The site on this helix-turn-helix domain protein from Acidobacteriaceae posed a mixed chemical problem: a binder had to cover a hydrophobic patch, accommodate the mostly acidic residues around it, and find hydrogen-bond partners for an exposed stretch of loop backbone.

The target sequence: MNLSSVGIPSNTNGQDASVNQSYSLPRDISSRFGRRLRELRQSRNLTQLAMAEQFGIDRSFISDVECGRKSISLPTLEVMALGFKLSLSDILRGI

The starting minibinder, 81 residues long: MSEEEEMREVRRLLREAARENPRNMGEVALALARMMRRRGVSEEEAVRRWRRFERENAEAFRPLSAPRLLRVFLFFFRLYR

Backbone model:
Amino acid sequence: MNLSSVGIPSNTNGQDASVNQSYSLPRDISSRFGRRLRELRQSRNLTQLAMAEQFGIDRSFISDVECGRKSISLPTLEVMALGFKLSLSDILRGI
Amino acid sequence: MSEEEEMREVRRLLREAARENPRNMGEVALALARMMRRRGVSEEEAVRRWRRFERENAEAFRPLSAPRLLRVFLFFFRLYR
Repeated sequence: MNLSSVGIPSNTNGQDASVNQSYSLPRDISSRFGRRLRELRQSRNLTQLAMAEQFGIDRSFISDVECGRKSISLPTLEVMALGFKLSLSDILRGI
Repeated sequence: MSEEEEMREVRRLLREAARENPRNMGEVALALARMMRRRGVSEEEAVRRWRRFERENAEAFRPLSAPRLLRVFLFFFRLYR
């Protein structure tokens, strides 16, 4: 989880951050939140369309956010958190 | 803030949302649900006010079906205390 060590572009092990096997953690915040969002949605057995209809969020926007192509605003994050019945801190857990 | 001022802000939010992505109306629904909950509005009155708001702003809501957006509003209204 220590993402601050990933912020060193020179990488202590040359070019390869092999020490960081969690390369599966996307480097940018949008990708990291996107994976969290997908996990939350899937854990509730919601399709992107069902979530879109239930929360009043555009389905294509949900897709873009999950894939890391778009970031979200705080008001939109609040809509999602309330929709999932989570606090703002909980929806951001692990990212 | 007076109810009139709050409605001005909700209408501004609606116009901004409609310009950016007309299918992203959850923020508007949440804002209205919060306002009505803070003012102690009953669910029956909340539905009446939502339908009036939707009717008065029909142009902005055109991309979405009215029954679907009412469901989103009620979903958030029922979550708030």

All structures here were modeled, and every verdict on binding was a prediction drawn from those models, not a measurement.

At the start, binder residues 21 to 26 ran along the target loop from Gly56 to Asp58. The binder's second helix faced the target helix carrying Pro75, Glu78, Val79 and Leu82, while its fourth helix reached from target Glu53 across Phe55 to Lys85. Each candidate was made from the best design so far, the baseline, and compared with it.

The first candidate carried Leu79Phe, and predicted binding was weaker. In the binder's fourth helix, Leu79 had rested against target Lys85. The phenyl ring lay against target Leu82 instead, and farther along the interface binder Arg68 lost its salt bridge to target Glu53. A larger, flatter side chain may have shifted how this helix sat.

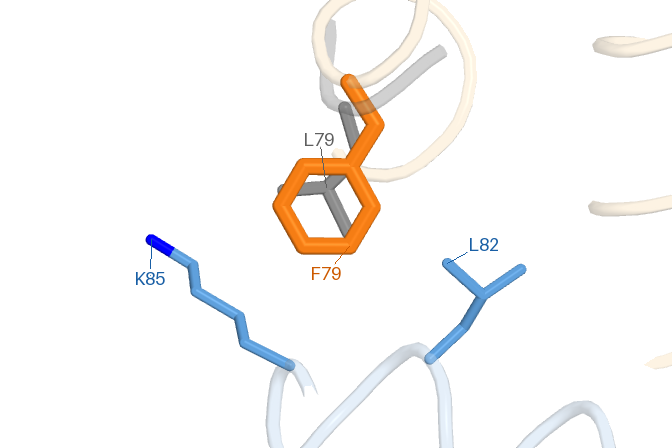
Leu79Phe, with the old side chain in gray, the new one in orange, and target Leu82 and Lys85 in blue. In every panel, a dashed line is a polar contact in that particular model; the text follows the consensus of the predictions, so the two can differ.

Pro22Gly and Phe75Trp came together and weakened predicted binding. In the binder loop, Pro22 had no lasting target contact, and glycine only grazed target Asp58. In the fourth helix, tryptophan kept target Gly83 but traded Phe55 for Gln54, and contacts at binder positions 23, 24 and 27 rearranged. Either a floppier loop or the lost aromatic pairing could have been responsible.

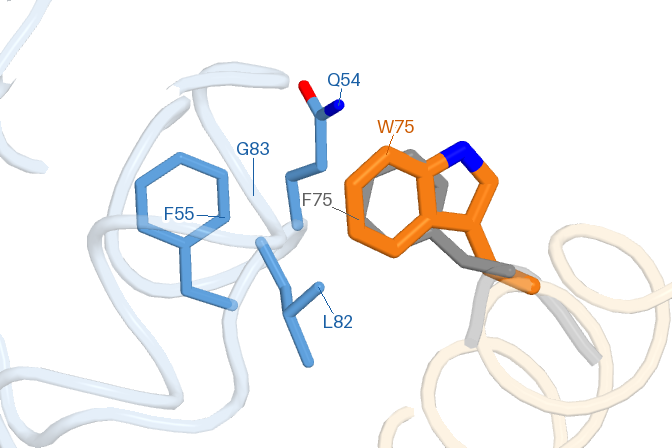
Phe75Trp beside target Gln54, Phe55, Leu82 and Gly83.

With Leu30Lys, predicted binding was much weaker. Leu30, in the binder's second helix, had nestled against target Glu78, Val79 and Leu82. The lysine variant could not be placed reliably on the target, so there were no new contacts to read. Putting a charge against two hydrophobic side chains probably cost more than the nearby glutamate could repay.

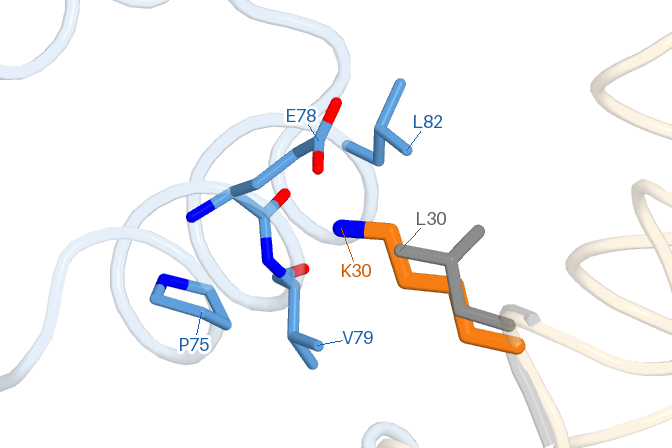
Leu30Lys, overlaid on the earlier design's pose, with target Pro75, Glu78, Val79 and Leu82.

Arg23Leu, in the binder loop, gave weaker predicted binding. Arginine had lain against target Asp58 and shared a main-chain hydrogen bond with it, whereas leucine only brushed Gly56 and Asp58. Binder Asn24 also left target Ile57, and binder Arg68 lost its salt bridge. Leucine has the same backbone atoms, so the arginine side chain presumably helped position them beside the acidic residue.

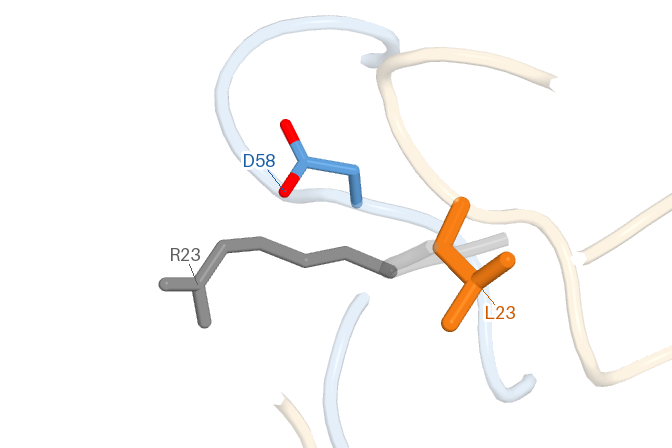
Arg23Leu next to target Asp58.

The pair Arg23His and Asn24Trp made predicted binding much weaker. Histidine touched target Asp58 and Phe61, and tryptophan met Phe61 and Thr76 where asparagine had met Ile57. Both positions lost their hydrogen bonds to the backbone of target Asp58. The new ring contacts seemed a poor substitute for those bonds, although this candidate could not separate the two edits.

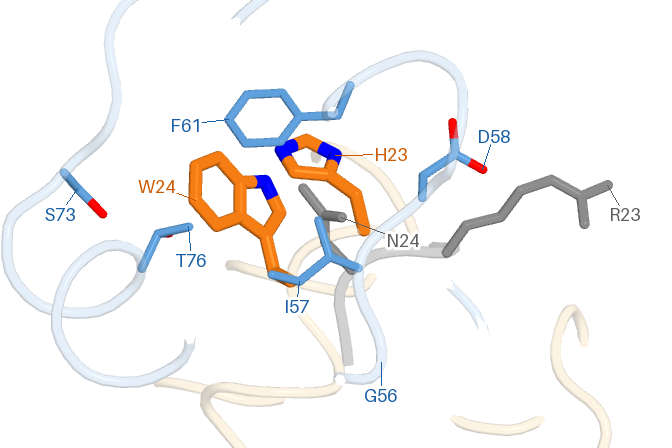
Arg23His and Asn24Trp among target Gly56, Ile57, Asp58, Phe61, Ser73 and Thr76.

Asn24Trp was then tried alone, and predicted binding came out weaker. Asparagine had leaned on target Ile57 while bonding to the Asp58 backbone, but tryptophan held no consistent contact. A bulky indole apparently could not stand in for the small amide. The milder loss suggested that the histidine had added to the damage in the preceding pair.

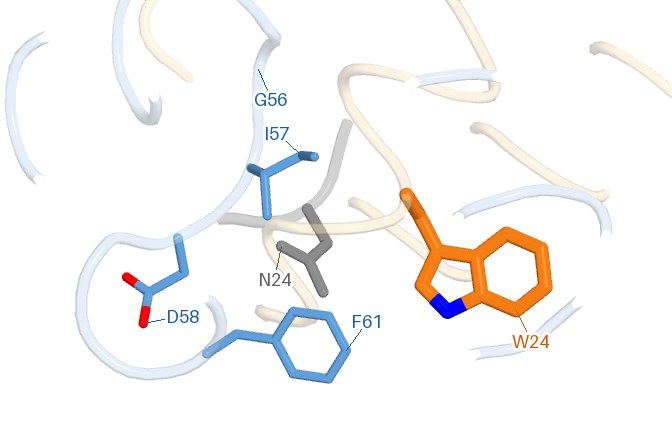
Asn24Trp with target Gly56, Ile57, Asp58 and Phe61.

Leu79Trp led to weaker predicted binding. The indole kept leucine's contact with target Lys85 and added Leu82. Over in the binder loop, Pro22 gained contact with target Asp58, but Arg23 stopped packing against that residue and Asn24 came away from target Ile57. Extra bulk at one end of the interface may have disturbed the fit at the other.

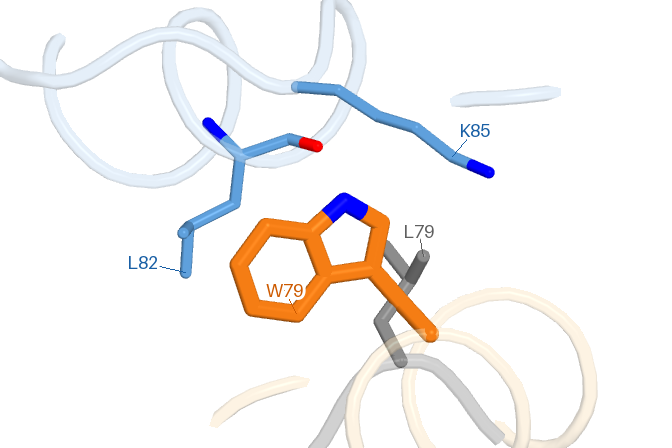
Leu79Trp alongside target Leu82 and Lys85.

Ser65Asp left predicted binding essentially unchanged. Neither serine nor aspartate at this binder loop position made lasting contact with the target, which probably explained why a new charge mattered so little. Binder Asn24 lost its packing against target Ile57 without evident cost. The edit was not kept, and the starting design remained the baseline.

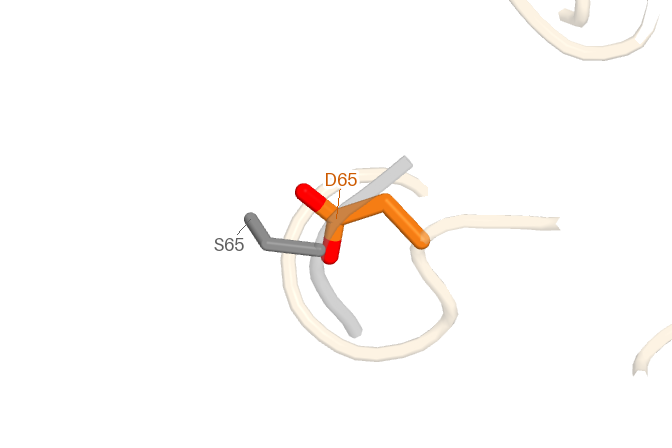
Ser65Asp, with no target residue near enough to draw.

When Asn24Lys was combined with Val72Glu, predicted binding became much weaker. Asn24 had engaged target Ile57 and Asp58, and Val72, in the fourth helix, had covered target Phe55 and Gly56. No trustworthy arrangement of the new complex emerged. Removing the loop's amide and pressing a carboxylate against a phenyl ring were both plausible causes.

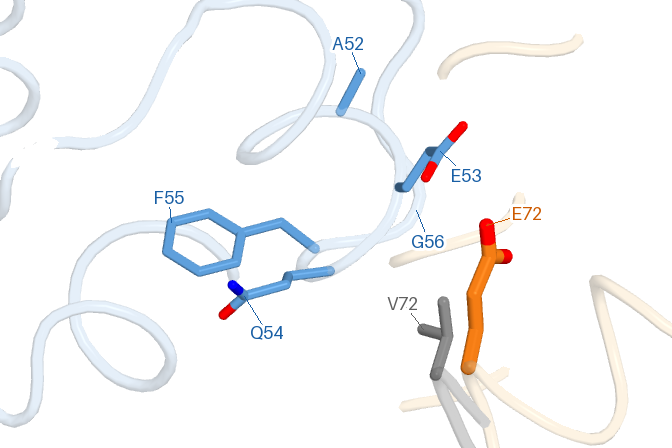
Val72Glu beside target residues Ala52 through Gly56.

For Asn24Leu, the prediction was weaker binding. Leucine is close to asparagine in size, but its side chain cannot hydrogen-bond, and it held on to neither target Ile57 nor Asp58. Neighboring binder Met25 also lost its main-chain bond to target Gly56. This suggested that position 24 needed polar chemistry as well as a compact shape.

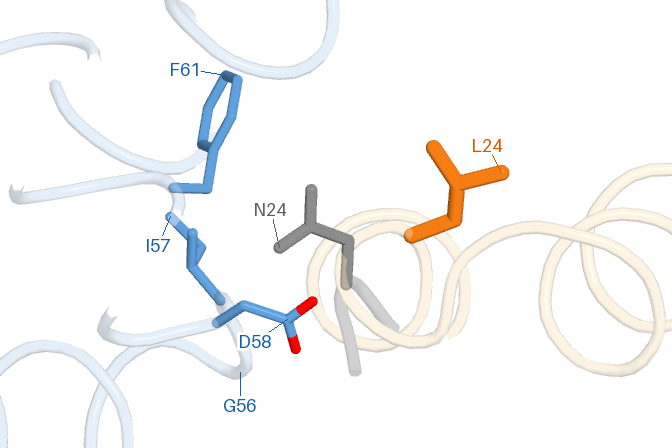
Asn24Leu near target Gly56, Ile57, Asp58 and Phe61.

A candidate with Arg23Gln and Leu30Ala had much weaker predicted binding. Glutamine lost the main-chain bond to target Asp58 and only skimmed that loop. Alanine scarcely reached target Val79, where leucine had spanned Glu78, Val79 and Leu82, and the salt bridge from binder Arg68 disappeared too. With two contact points eroded at once, neither edit could be singled out.

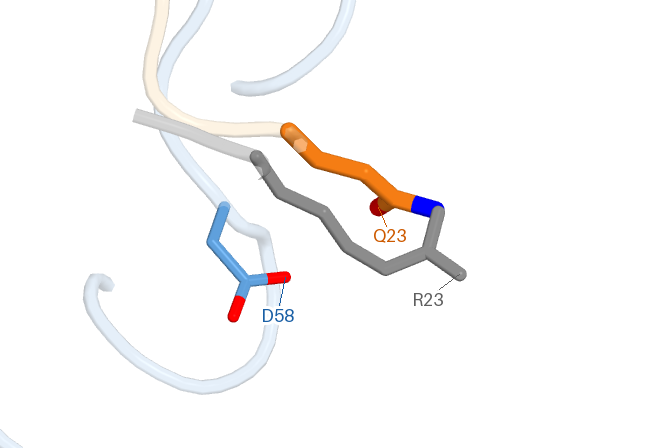
Arg23Gln shown with target Asp58.

Phe76Leu made predicted binding stronger and became the new baseline. In the binder's fourth helix, phenylalanine had touched target Val79 and Leu82, while leucine touched only Leu82. Binder Glu27 gained packing against target Thr76, but binder Asn24 and Leu30 lost theirs against target Ile57 and Leu82, respectively. These contacts did not explain the gain, though a smaller hydrophobic side chain may have let the helices settle more comfortably.

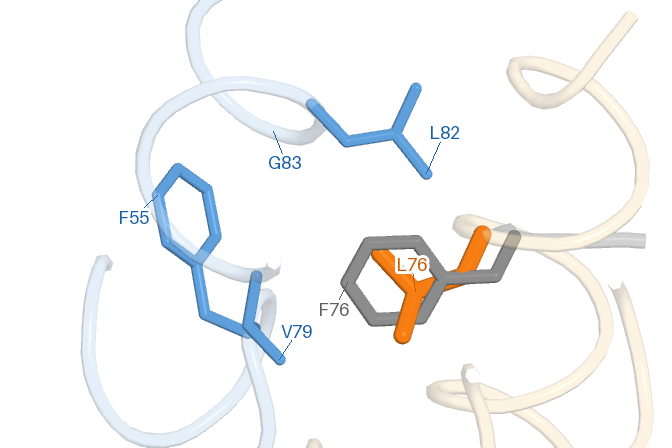
Phe76Leu among target Phe55, Val79, Leu82 and Gly83.

Arg51Glu together with Arg68Gln left predicted binding much weaker than that baseline's. Position 51, in the binder's third helix, had no stable target contact in either form. Arg68 had formed a salt bridge with target Glu53, whereas neutral glutamine just grazed Ala52 and Glu53. The lost ion pair was a natural suspect, but both edits made the binder less positive toward an acidic site, and neither was tested alone.

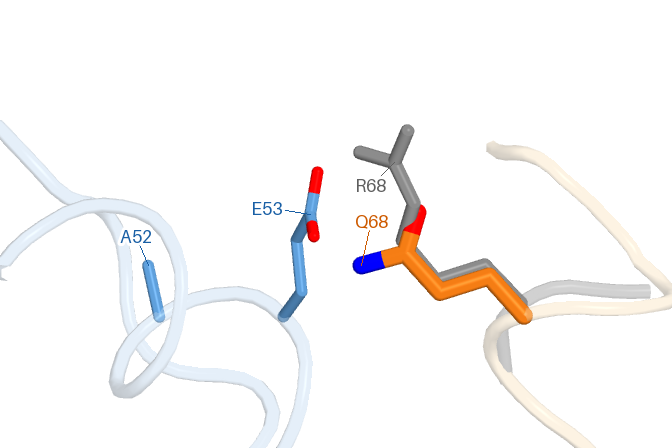
Arg68Gln next to target Ala52 and Glu53.

With Glu27Arg, in the second helix, predicted binding was stronger, and the edit joined Phe76Leu in the baseline. Glutamate had hydrogen-bonded to target Ser73 and Thr76 and lain against Pro75 and Thr76. Arginine kept only the Pro75 contact, but binder Asn21 and Arg23 regained the hydrogen bonds to target Asp58 seen in the starting design. Better seating of the loop, or a charge better suited to the acidic surroundings, may have outweighed the local losses.

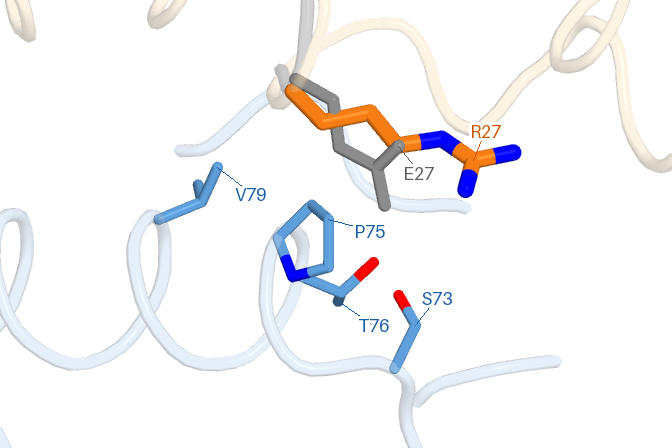
Glu27Arg facing target Ser73, Pro75, Thr76 and Val79.

Arg27Val followed at the same position and weakened predicted binding. Valine touched target Thr76 as well as Pro75, yet binder Arg23 lost its main-chain bond to target Asp58. As in the preceding candidate, the outcome tracked that loop bond and the positive charge more closely than the local packing. Arginine stayed.

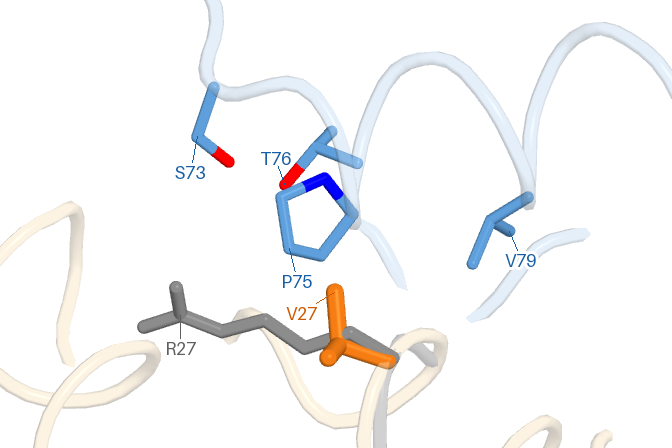
Arg27Val with target Ser73, Pro75, Thr76 and Val79.

Asn24Gln produced much weaker predicted binding. Glutamine offers the same amide one methylene farther out, but it kept neither the contact with target Ile57 nor the bond to the Asp58 backbone. Binder Asn21 and Arg23 lost their bonds to Asp58 as well, and Arg23 picked up target Phe61. The loop's network appeared to depend on asparagine's exact reach.

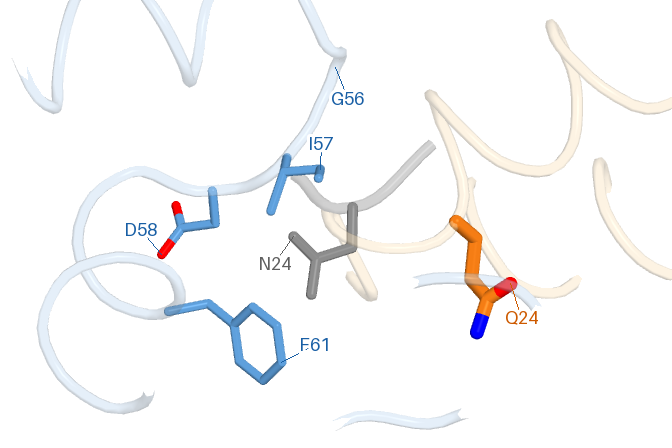
Asn24Gln beside target Gly56, Ile57, Asp58 and Phe61.

Leu13Val and Met35Ile, in the binder's first and second helices, together strengthened predicted binding, and both were carried forward. Neither position had a persistent target contact before or after, so the interface offered no explanation. A change in the binder's internal packing was possible, but the gain could not be assigned to either edit.

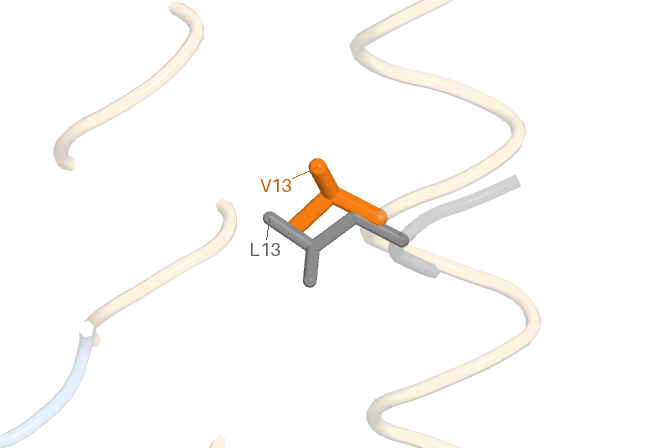
Leu13Val, with no target residue close enough to be shown.

After Leu79Tyr, predicted binding was much weaker. In this baseline leucine touched both target Leu82 and Lys85, and tyrosine kept only Lys85. Binder Leu30 gained target Leu82, but binder Phe75 lost target Phe55 and binder Leu76 lost target Val79. As with phenylalanine and tryptophan, a ring here seemed to unsettle contacts elsewhere, and leucine was retained.

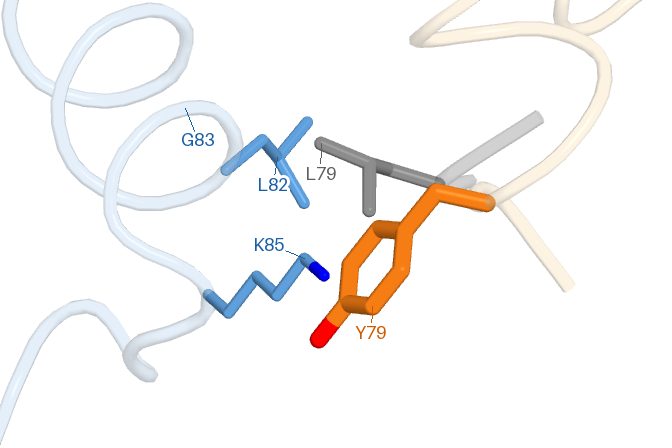
Leu79Tyr near target Leu82, Gly83 and Lys85.

The best design overall carried Leu13Val, Glu27Arg, Met35Ile and Phe76Leu. Its predicted binding was much stronger than the starting design's, and its interface was modeled with confidence.

Its sequence: MSEEEEMREVRRVLREAARENPRNMGRVALALARIMRRRGVSEEEAVRRWRRFERENAEAFRPLSAPRLLRVFLFLFRLYR

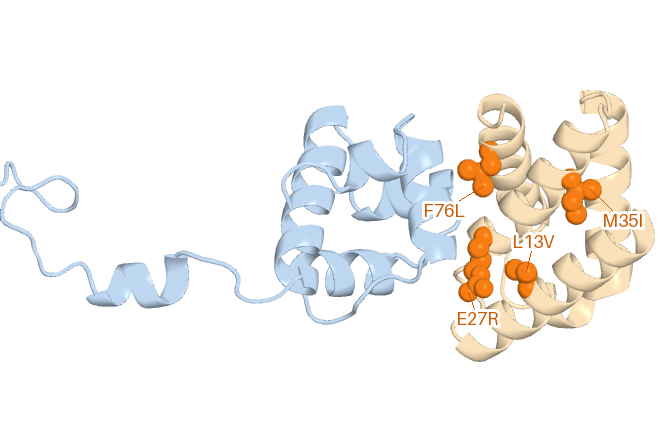
The whole final complex, with the target in pale blue, the binder in pale orange, and side chains that differ from the start as orange spheres.

The predictions favored a binder that matched the target's Gly56 to Asp58 loop precisely, through hydrogen bonds from binder Asn21, Arg23 and Asn24 and the backbone of Met25 and Gly26. Asparagine at 24 beat every replacement tried, and arginine did best at both 23 and 27. Over the hydrophobic patch, they favored leucine at binder positions 30, 76 and 79. Binder Val72, Phe75 and Tyr80 completed that surface, while Arg34 and Arg68 paired with target Glu78 and Glu53, although none of those positions was edited alone.

The changes to avoid, by these predictions, were a charge at binder position 30, aromatic rings at 79, and longer or nonpolar side chains at 24. Paired edits also cautioned, less firmly, against shrinking 30, charging 72, enlarging 75 or neutralizing 68. Overall, the models preferred moderately sized hydrophobic side chains on the patch, positive charges around it, and an intact set of hydrogen bonds along the target loop.